# Mutating a Helical Minibinder Against a 2'-5' RNA Ligase Family Protein

A loop phenylalanine stood out at the binding site of the target, a 2'-5' RNA ligase family protein from *Streptomyces*. Both helices of the starting design, a 66-residue minibinder, rested against it, as did the binder's terminal residue.

Target sequence: MTEQLSARQDGPAEEDGWGDRAGDTALTIPLPALDPLVTTGIRAHATVLYPFLPLVRVRPGSADPDGADTTLRALFASHAPFTLRFAAFREEPGVLFLAPEPPGPLAALTDAVRARWPEAVPYRGIFGPEGLDPHVTVAHGEEFGAVRARLAPALPVACHVTGVRLIVHDGHTWRDRLTYRLGGPARLR

Starting binder sequence: RPISQASRRERIRYEFFKEYQKLKVLQAEVAALLAEARSAGDEEKAEKTDEVLQEVRQGISFLELT

The predicted pose of the binder on its target:
């Protein structure tokens, strides 16, 4: 596993593409109502597509003639806002998470972005070409009994989704860059 | 026995969790070395150690978005 995580055991660290680097981007949905449940190093979110395109291809005014910012704005504007319900914890080895109900509206956003930019492969292909099902990561660990018991009274939680956030890695951490509004041009920012 | 796509994803995800644990330990160790270098006023060692810490953090950030 460690050998495969580095992409090559002998490659130069700065040239191998392992780890997130300055200018890398992701499309996420912030879910602040779930922030009290998340024990990772980042606020509660569901991932639409990670990694997405390099920042230079996305930002407004980029030299890219196909302007990903304009295309993303139109793409997300064509999707209605939706509500997700989180009612039960799910576990897989090493991870505690929440699955949105219904999963379809979030999956549709991912599918639309992937159809337009198939070069943006979910999770760098590590989980296969389809990546992972819609989810919100709560914790990583070996035992979740205590965490589940402590957090269970907070469920269910409903989240109303009105936008998709572009986040950008600055070489150290992920930073919010902008939000693409769902549901039409009058709500664009 | 045949391995389902879901079963394969679960195994890979667990292996990334194990790698995450290793990186978190390394992060703590490198952060301690950085603090030591700064306390000693060794600017060259501090700069090099900070570069290593940044690389470790970049590896950790993958799991934060997974």
């Amino acid at each position: 596993m460690t050998e495969q995580l580095s992409a090559r055991q002998d490659g130069p660290a700065e040239e191998d593409g392992w780890g997130d680097r300055a200018g890398d981007t992701a499309l996420t949905i912030p879910l602040p109502a779930l922030d009290p449940l998340v024990t990772t190093g980042i606020r509660a979110h569901a991932t639409v597509l990670y990694p997405f395109l390099p920042l230079v291809r996305v930002r407004p005014g980029s030299a890219d003639p196909d302007g990903a910012d304009t295309t993303l704005r139109a793409l997300f504007a064509s999707h209605a806002p939706f509500t997700l319900r989180f009612a039960a914890f799910r576990e897989e080895p090493g991870v505690l998470f929440l699955a949105p109900e219904p999963p379809g509206p979030l999956a549709a956003l991912t599918d639309a972005v992937r159809a337009r930019w198939p070069e943006a492969v979910p999770y760098r292909g590590i989980f296969g070409p389809e990546g992972l099902d819609p989810h919100v990561t709560v914790a990583h660990g070996e035992e979740f009994g205590a965490v589940r018991a402590r957090l269970a009274p907070a469920l269910p939680v409903a989240c109303h989704v009105t936008g998709v956030r572009l986040i950008v890695h600055d070489g150290h951490t992920w930073r919010d860059r902008l939000t693409y509004r769902l549901g039409g041009p009058a709500r664009l920012r | 026995r045949p391995i389902s796509q879901a079963s394969r994803r679960e195994r890979i995800r667990y292996e990334f969790f194990k790698e995450y644990q290793k990186l978190k330990v390394l992060q703590a160790e490198v952060a301690a070395l950085l603090a030591e270098a700064r306390s000693a006023g060794d600017e060259e060692k501090a700069e090099k150690t900070d570069e290593v810490l940044q690389e470790v953090r970049q590896g950790i950030s993958f799991l934060e978005l997974t």

That phenylalanine was target Phe127. The binder's first helix also lay along target Glu92 to Val95, while its second ran past target Asp20 and His172 toward Tyr50 and Trp174. All structures, and all judgments of whether a mutation strengthened, weakened or preserved binding, were computed rather than measured.

## Trial 1

Binder Phe16, which packed against target Ile126 from the first helix, was changed to Leu, and Glu55, a second-helix residue without a steady target contact, to Met. The predicted verdict was an equivalent binder. Leu16 met target Phe127 instead and Met55 reached target Pro12, but these nonpolar contacts brought no net advantage, and the starting design was retained.

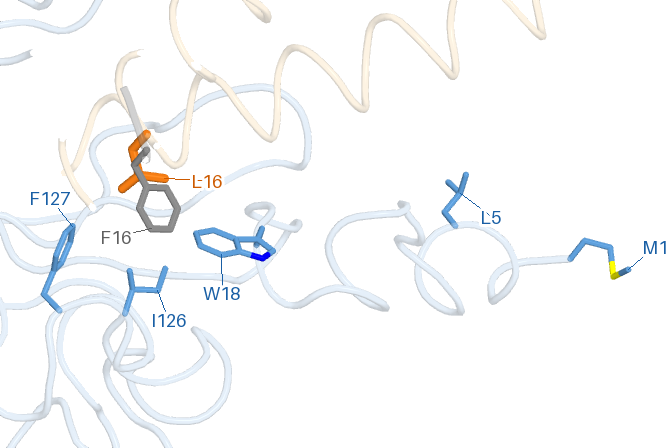
Phe16 to Leu, with the old side chain gray, the new one orange and target residues, including Trp18, Ile126 and Phe127, blue. Only one of the repeated predictions is pictured each time, with dashes for its possible hydrogen bonds; the text goes by what most predictions agree on, which may be fewer bonds.

## Trial 2

Gln54 to Asn shortened a second-helix side chain that leaned on target His172. In terms of predicted binding, this was neither a gain nor a loss, and it was set aside. Asn54 only grazed the histidine, suggesting that the original packing contributed little.

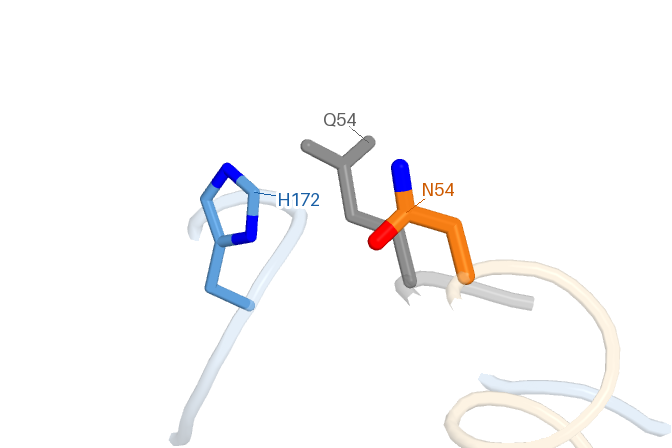
Gln54 to Asn beside target His172.

## Trial 3

Phe16 to Tyr was paired with Ser61 to Asn. The phenylalanine had touched target Ile126, and the serine, on the second helix, had hydrogen-bonded to target Asp20. Assessed against the target, the variant showed a loss in predicted affinity and was dropped. It could not be placed reliably, so the roles of the two enlarged side chains remained unclear.

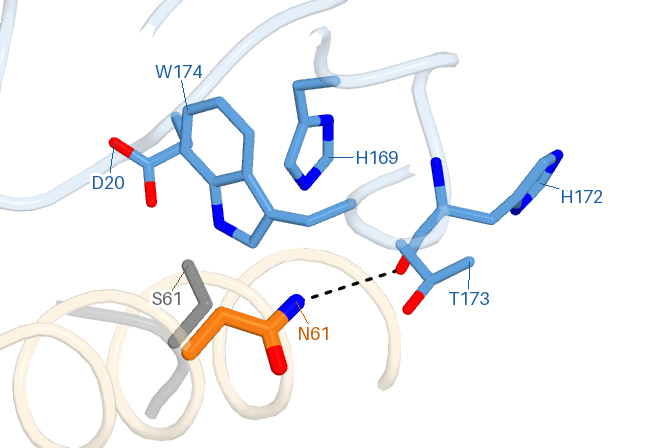
Ser61 to Asn near target Asp20, His169 and Trp174.

## Trial 4

Gln58 to Gly removed a second-helix side chain. The glutamine had packed against target Gly19 and Asp20 and hydrogen-bonded to the backbones of target Asp20 and Gly171. Introducing glycine was predicted to raise binding greatly, and the variant became the best design so far.

Gly58 kept the backbone bond to target Asp20. Binder Ser61 now packed against that aspartate and bonded to target His169, and binder Glu19 reached target Trp18, although some contacts elsewhere disappeared. Glycine usually destabilizes a helix, but here the absence of a side chain may have let the helix settle better against the target loop.

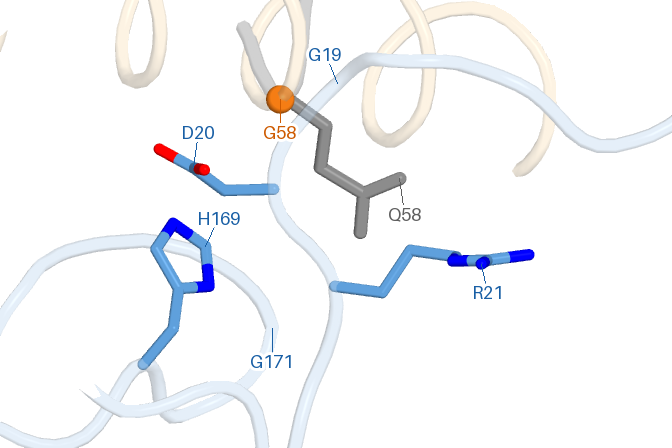
Gln58 to Gly near target Gly19, Asp20, His169 and Gly171.

## Trial 5

Ser61 to His replaced a hydroxyl group that now hydrogen-bonded to target Asp20, His169 and Trp174. The computed call was that binding was sharply down, so serine stayed. No dependable binding arrangement emerged. The ring probably could not fit this confined polar site, and similar crowding might have affected the asparagine in Trial 3.

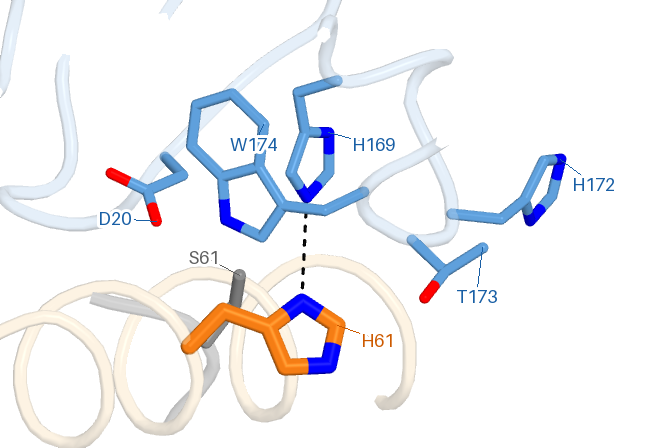
Ser61 to His near target Asp20, His169 and Trp174.

## Trial 6

Phe17 to Asn and Phe62 to Ile took an aromatic ring from each helix. Phe17 had touched target Gly94 and His140 to Glu142; Phe62 had lain against target Trp18, Tyr50, Tyr123 and Ile126. The variant's affinity was expected to stay about level with the best design so far, and neither mutation was kept.

The binder shifted, with Asn17 bonding to the backbone of target Gly141 and Ile62 meeting target Tyr50, His169 and Trp174. These contacts may have compensated for the missing rings.

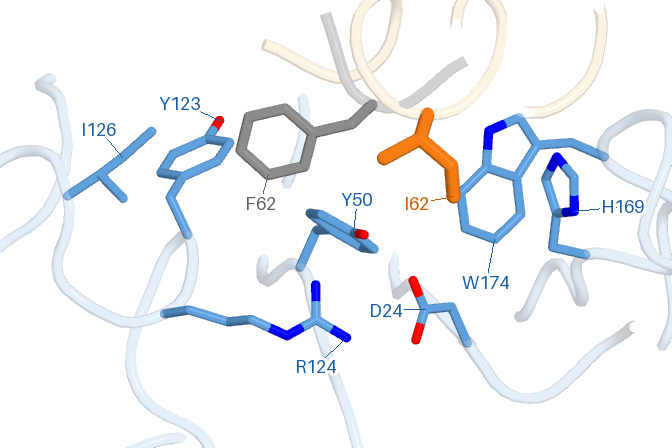
Phe62 to Ile near target Tyr50, Tyr123, His169 and Trp174.

## Trial 7

Phe16 to Leu was combined with Arg57 to Asp. Phe16 had rested on target Trp18 and Ile126, while Arg57, on the second helix, scarcely reached target His172. The predicted verdict was an improved binder, and both mutations were carried forward.

Leu16 packed against target Phe127, Asp57 packed against and hydrogen-bonded to target His172, and binder Arg9 gained a salt bridge to target Glu92. A short carboxylate plausibly suited the histidine better than arginine had, but neither mutation was tested alone.

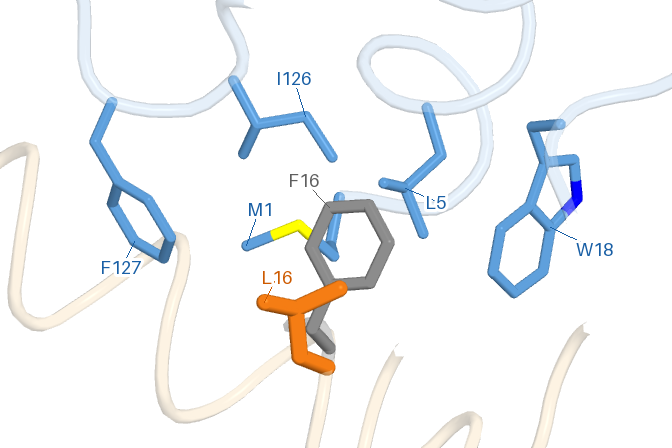
Phe16 to Leu near target Trp18, Ile126 and Phe127.

## Trial 8

Leu63 to Ile moved the branch point of a second-helix side chain lying against target Trp18. In terms of modelled binding, this was an improvement over the best design so far, and it was adopted. Ile63 touched the same tryptophan, while binder Arg9 added packing against target Glu92 and binder Lys18 lost a salt bridge to target Glu142. Isoleucine may have fitted the indole ring better, though the contacts offered no clear explanation.

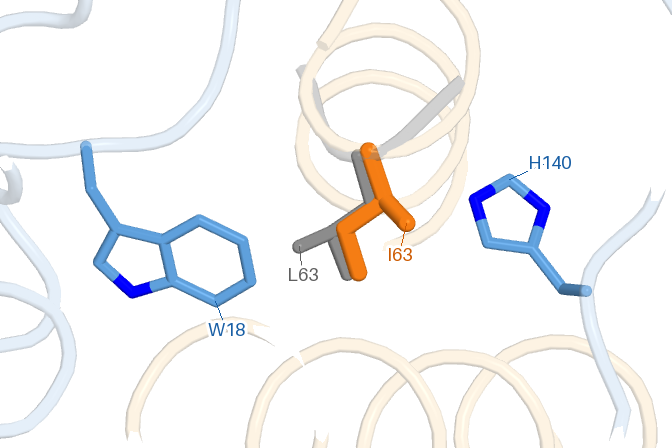
Leu63 to Ile beside target Trp18 and His140.

## Trial 9

Glu10 to Phe replaced a first-helix acid that touched target Pro93 and the similarly charged Glu92. Against the target, the variant showed essentially no change in predicted affinity and was not kept. Phe10 contacted the same residues, so the charge repulsion it removed had probably cost little.

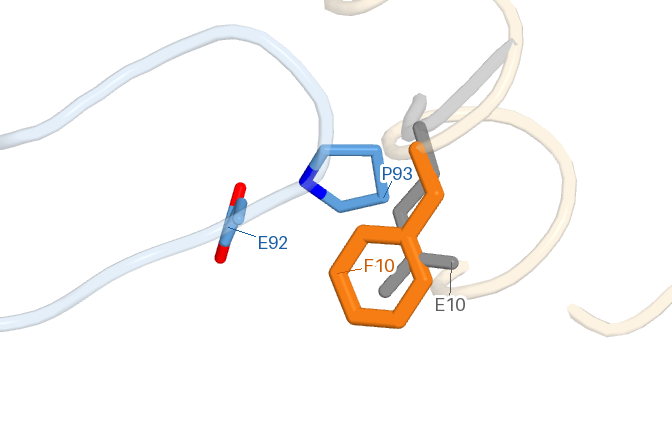
Glu10 to Phe beside target Glu92 and Pro93.

## Trial 10

Phe62 to Ala removed the ring nestled among target Trp18, Tyr50, Tyr123, Arg124 and Ile126. Introducing alanine was predicted to leave binding intact, and the best design so far stood. Ala62 retained only the contact with target Trp18 and a backbone hydrogen bond to target Asp20. Despite its extensive packing, the ring appeared dispensable.

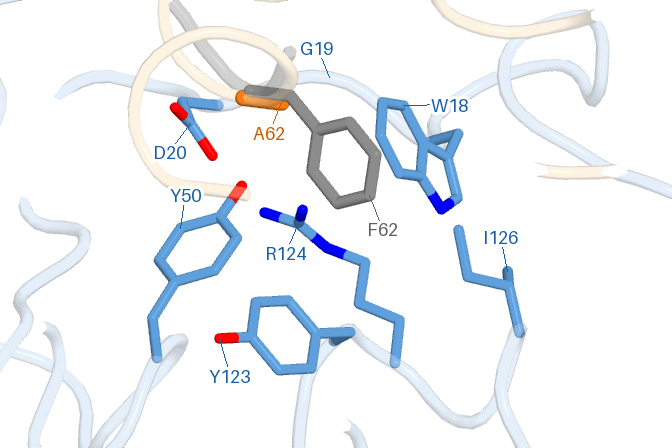
Phe62 to Ala near target Trp18, Asp20, Tyr50 and Tyr123.

## Trial 11

Arg13 to Pro accompanied Ile63 to Arg. On the first helix, Arg13 had formed a salt bridge with target Glu92 and touched target Val95 and Phe127; Ile63 had packed against target Trp18. The computed call was that binding was down, and both mutations were discarded.

Pro13 kept the nonpolar contacts, but neither it nor binder Arg9 formed a salt bridge to target Glu92, and Arg63 merely brushed target Trp18 and His140. Lost charge pairing, poorer packing and helix strain from proline could each have contributed.

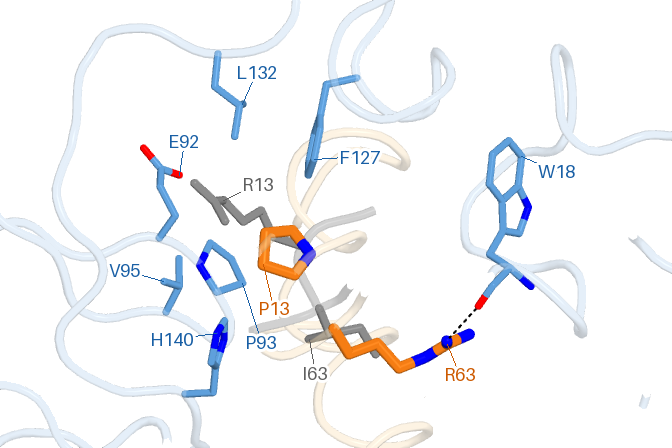
Arg13 to Pro and Ile63 to Arg with target Trp18, Glu92, Val95 and Phe127.

## Trial 12

Glu64 to Gln neutralized a residue near the end of the second helix that hydrogen-bonded to the backbone of target Gly41. The variant's affinity was expected to remain level with the best design so far, so glutamate stayed. Gln64 bonded to the backbone of target Thr40 and touched target Ile42, suggesting that this loop did not require a charged partner.

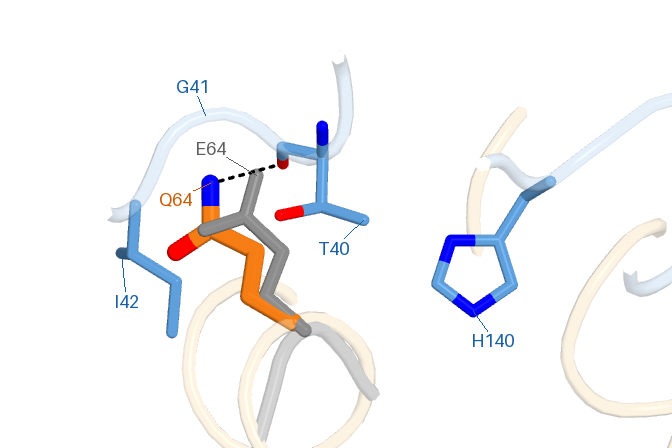
Glu64 to Gln beside target Thr40, Gly41 and Ile42.

## Trial 13

Phe17 to Ile and Phe62 to Leu made both positions aliphatic. Phe17 had contacted target Gly94 and His140 to Glu142, and Phe62 the patch around target Tyr50 and Tyr123. The predicted verdict was a severely impaired binder, which was rejected.

Ile17 touched target Gly94, Val95 and His140, Leu62 retained only target Tyr50, and binder Arg9 lost its salt bridge to target Glu92. Because Trials 6 and 10 had tolerated ring removal, that alone could not explain the result. The particular replacements may have fitted poorly, individually or together.

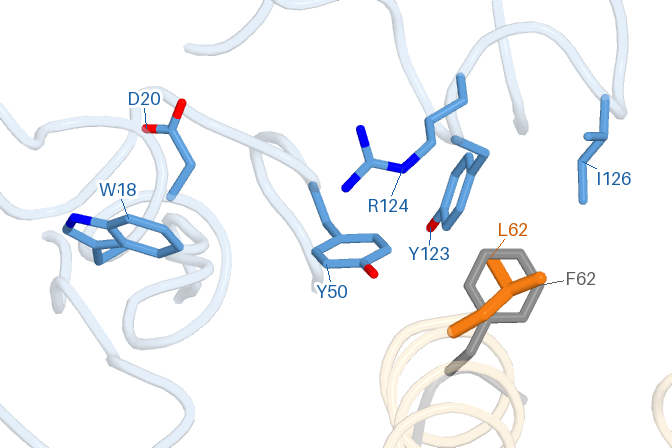
Phe62 to Leu near target Trp18, Tyr50, Tyr123 and Ile126.

## Trial 14

Leu53 to Met altered a second-helix residue resting on target His172. For predicted binding, this was neither a gain nor a loss, and leucine remained. Methionine made the same contact, so either nonpolar side chain seemed adequate.

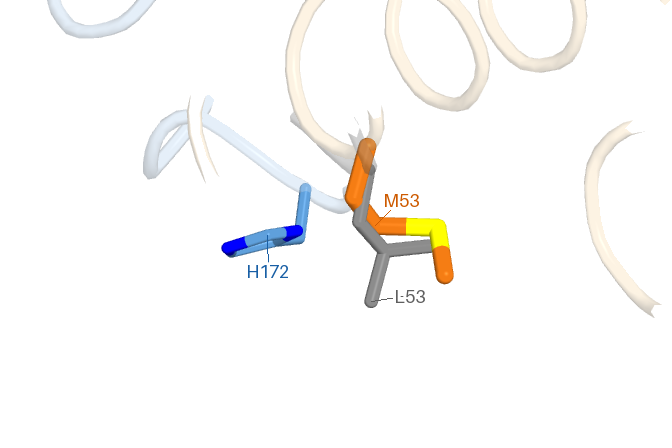
Leu53 to Met beside target His172.

## Trial 15

Glu64 to Asp shortened the acid that packed against and bonded to target Gly41. The variant registered no appreciable change in computed affinity and was set aside. Asp64 preserved both interactions and also touched target Ile42. Together with Trial 12, this implied some freedom in both length and charge.

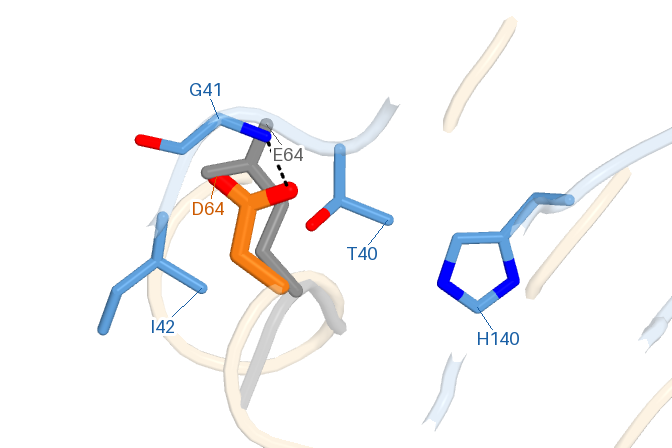
Glu64 to Asp beside target Thr40, Gly41 and Ile42.

## Trial 16

Arg8 to Tyr changed a first-helix residue in only glancing contact with target Ile126. Introducing tyrosine was predicted to leave binding much as it was, and arginine was retained. Tyr8 hydrogen-bonded to the backbone of target Ile126, perhaps merely replacing a bond to water.

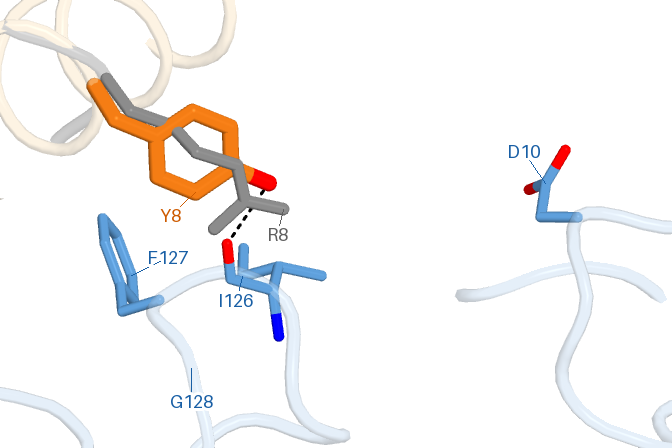
Arg8 to Tyr near target Ile126, Phe127 and Gly128.

## Trial 17

Arg11 to Glu reversed the charge of a first-helix residue with no lasting target contact. The computed call was that binding was flat, and the mutation was not adopted. Glu11 also found no steady partner, which probably explained the indifference to charge.

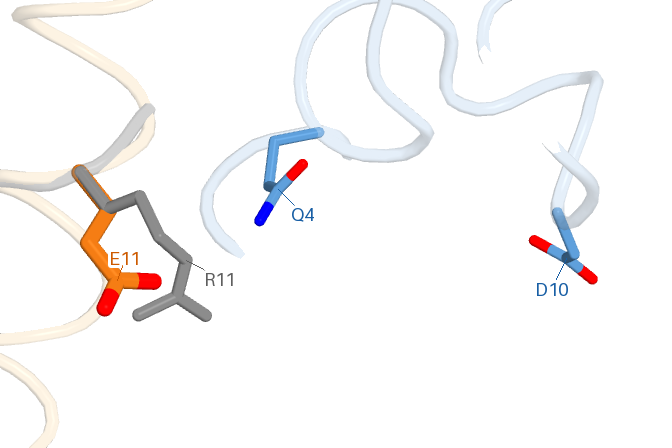
Arg11 to Glu with target Gln4 and Asp10.

## Trial 18

Leu65 to Thr changed a residue at the end of the second helix that sat among target His45, Tyr50, Ile167 and Trp174. The variant's affinity was expected to sink far below that of the best design so far, and leucine was kept. No trustworthy placement of the binder was obtained. The smaller, more polar threonine probably could not fill this largely hydrophobic pocket.

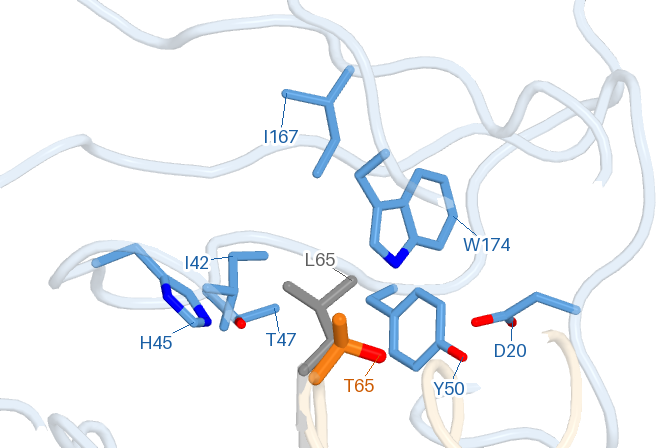
Leu65 to Thr, overlaid on the earlier design's pose, among target His45, Tyr50, Ile167 and Trp174.

## The resulting design

The best design overall came from Trial 8 and carried Phe16 to Leu, Arg57 to Asp, Gln58 to Gly and Leu63 to Ile. It was predicted to bind far better than the starting design, and its interface was modelled with confidence.

Final binder sequence: RPISQASRRERIRYELFKEYQKLKVLQAEVAALLAEARSAGDEEKAEKTDEVLQEVDGGISFIELT

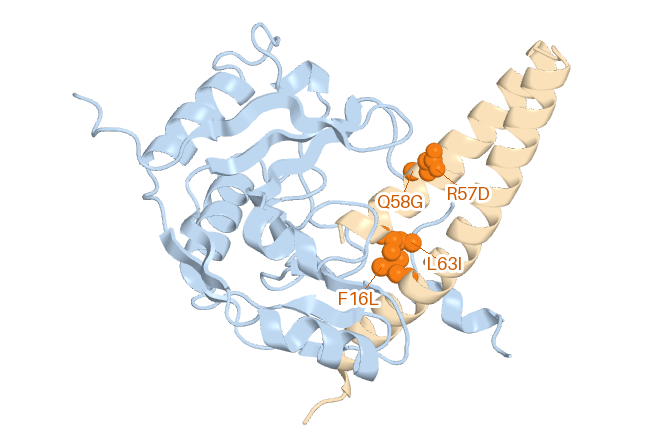
The final complex, with the target pale blue, the binder pale orange and side chains that differ from the start shown as orange spheres.

## What the target wanted from a binder

On the binder's second helix, the predictions most clearly favored glycine at position 58 beside target Asp20, a small hydrogen-bonding serine at 61, and leucine at 65 in the pocket lined by target Tyr50 and Trp174. They also preferred isoleucine to leucine at 63, against target Trp18. Aspartate at 57, facing target His172, and leucine at 16, facing target Phe127, were favored as a pair. On the first helix, the preferred model paired binder Arg9 and Arg13 with target Glu92, although no trial isolated those salt bridges.

Binder positions 8, 10, 11, 53, 54 and 64 tolerated the substitutions tried, and position 62 accepted alanine. The predictions argued against histidine at 61 and threonine at 65, and against three combinations: Tyr16 with Asn61, Pro13 with Arg63, and Ile17 with Leu62. Overall, they favored small residues where the second helix passed target Asp20, and well-fitting hydrophobic side chains against the target's tryptophans.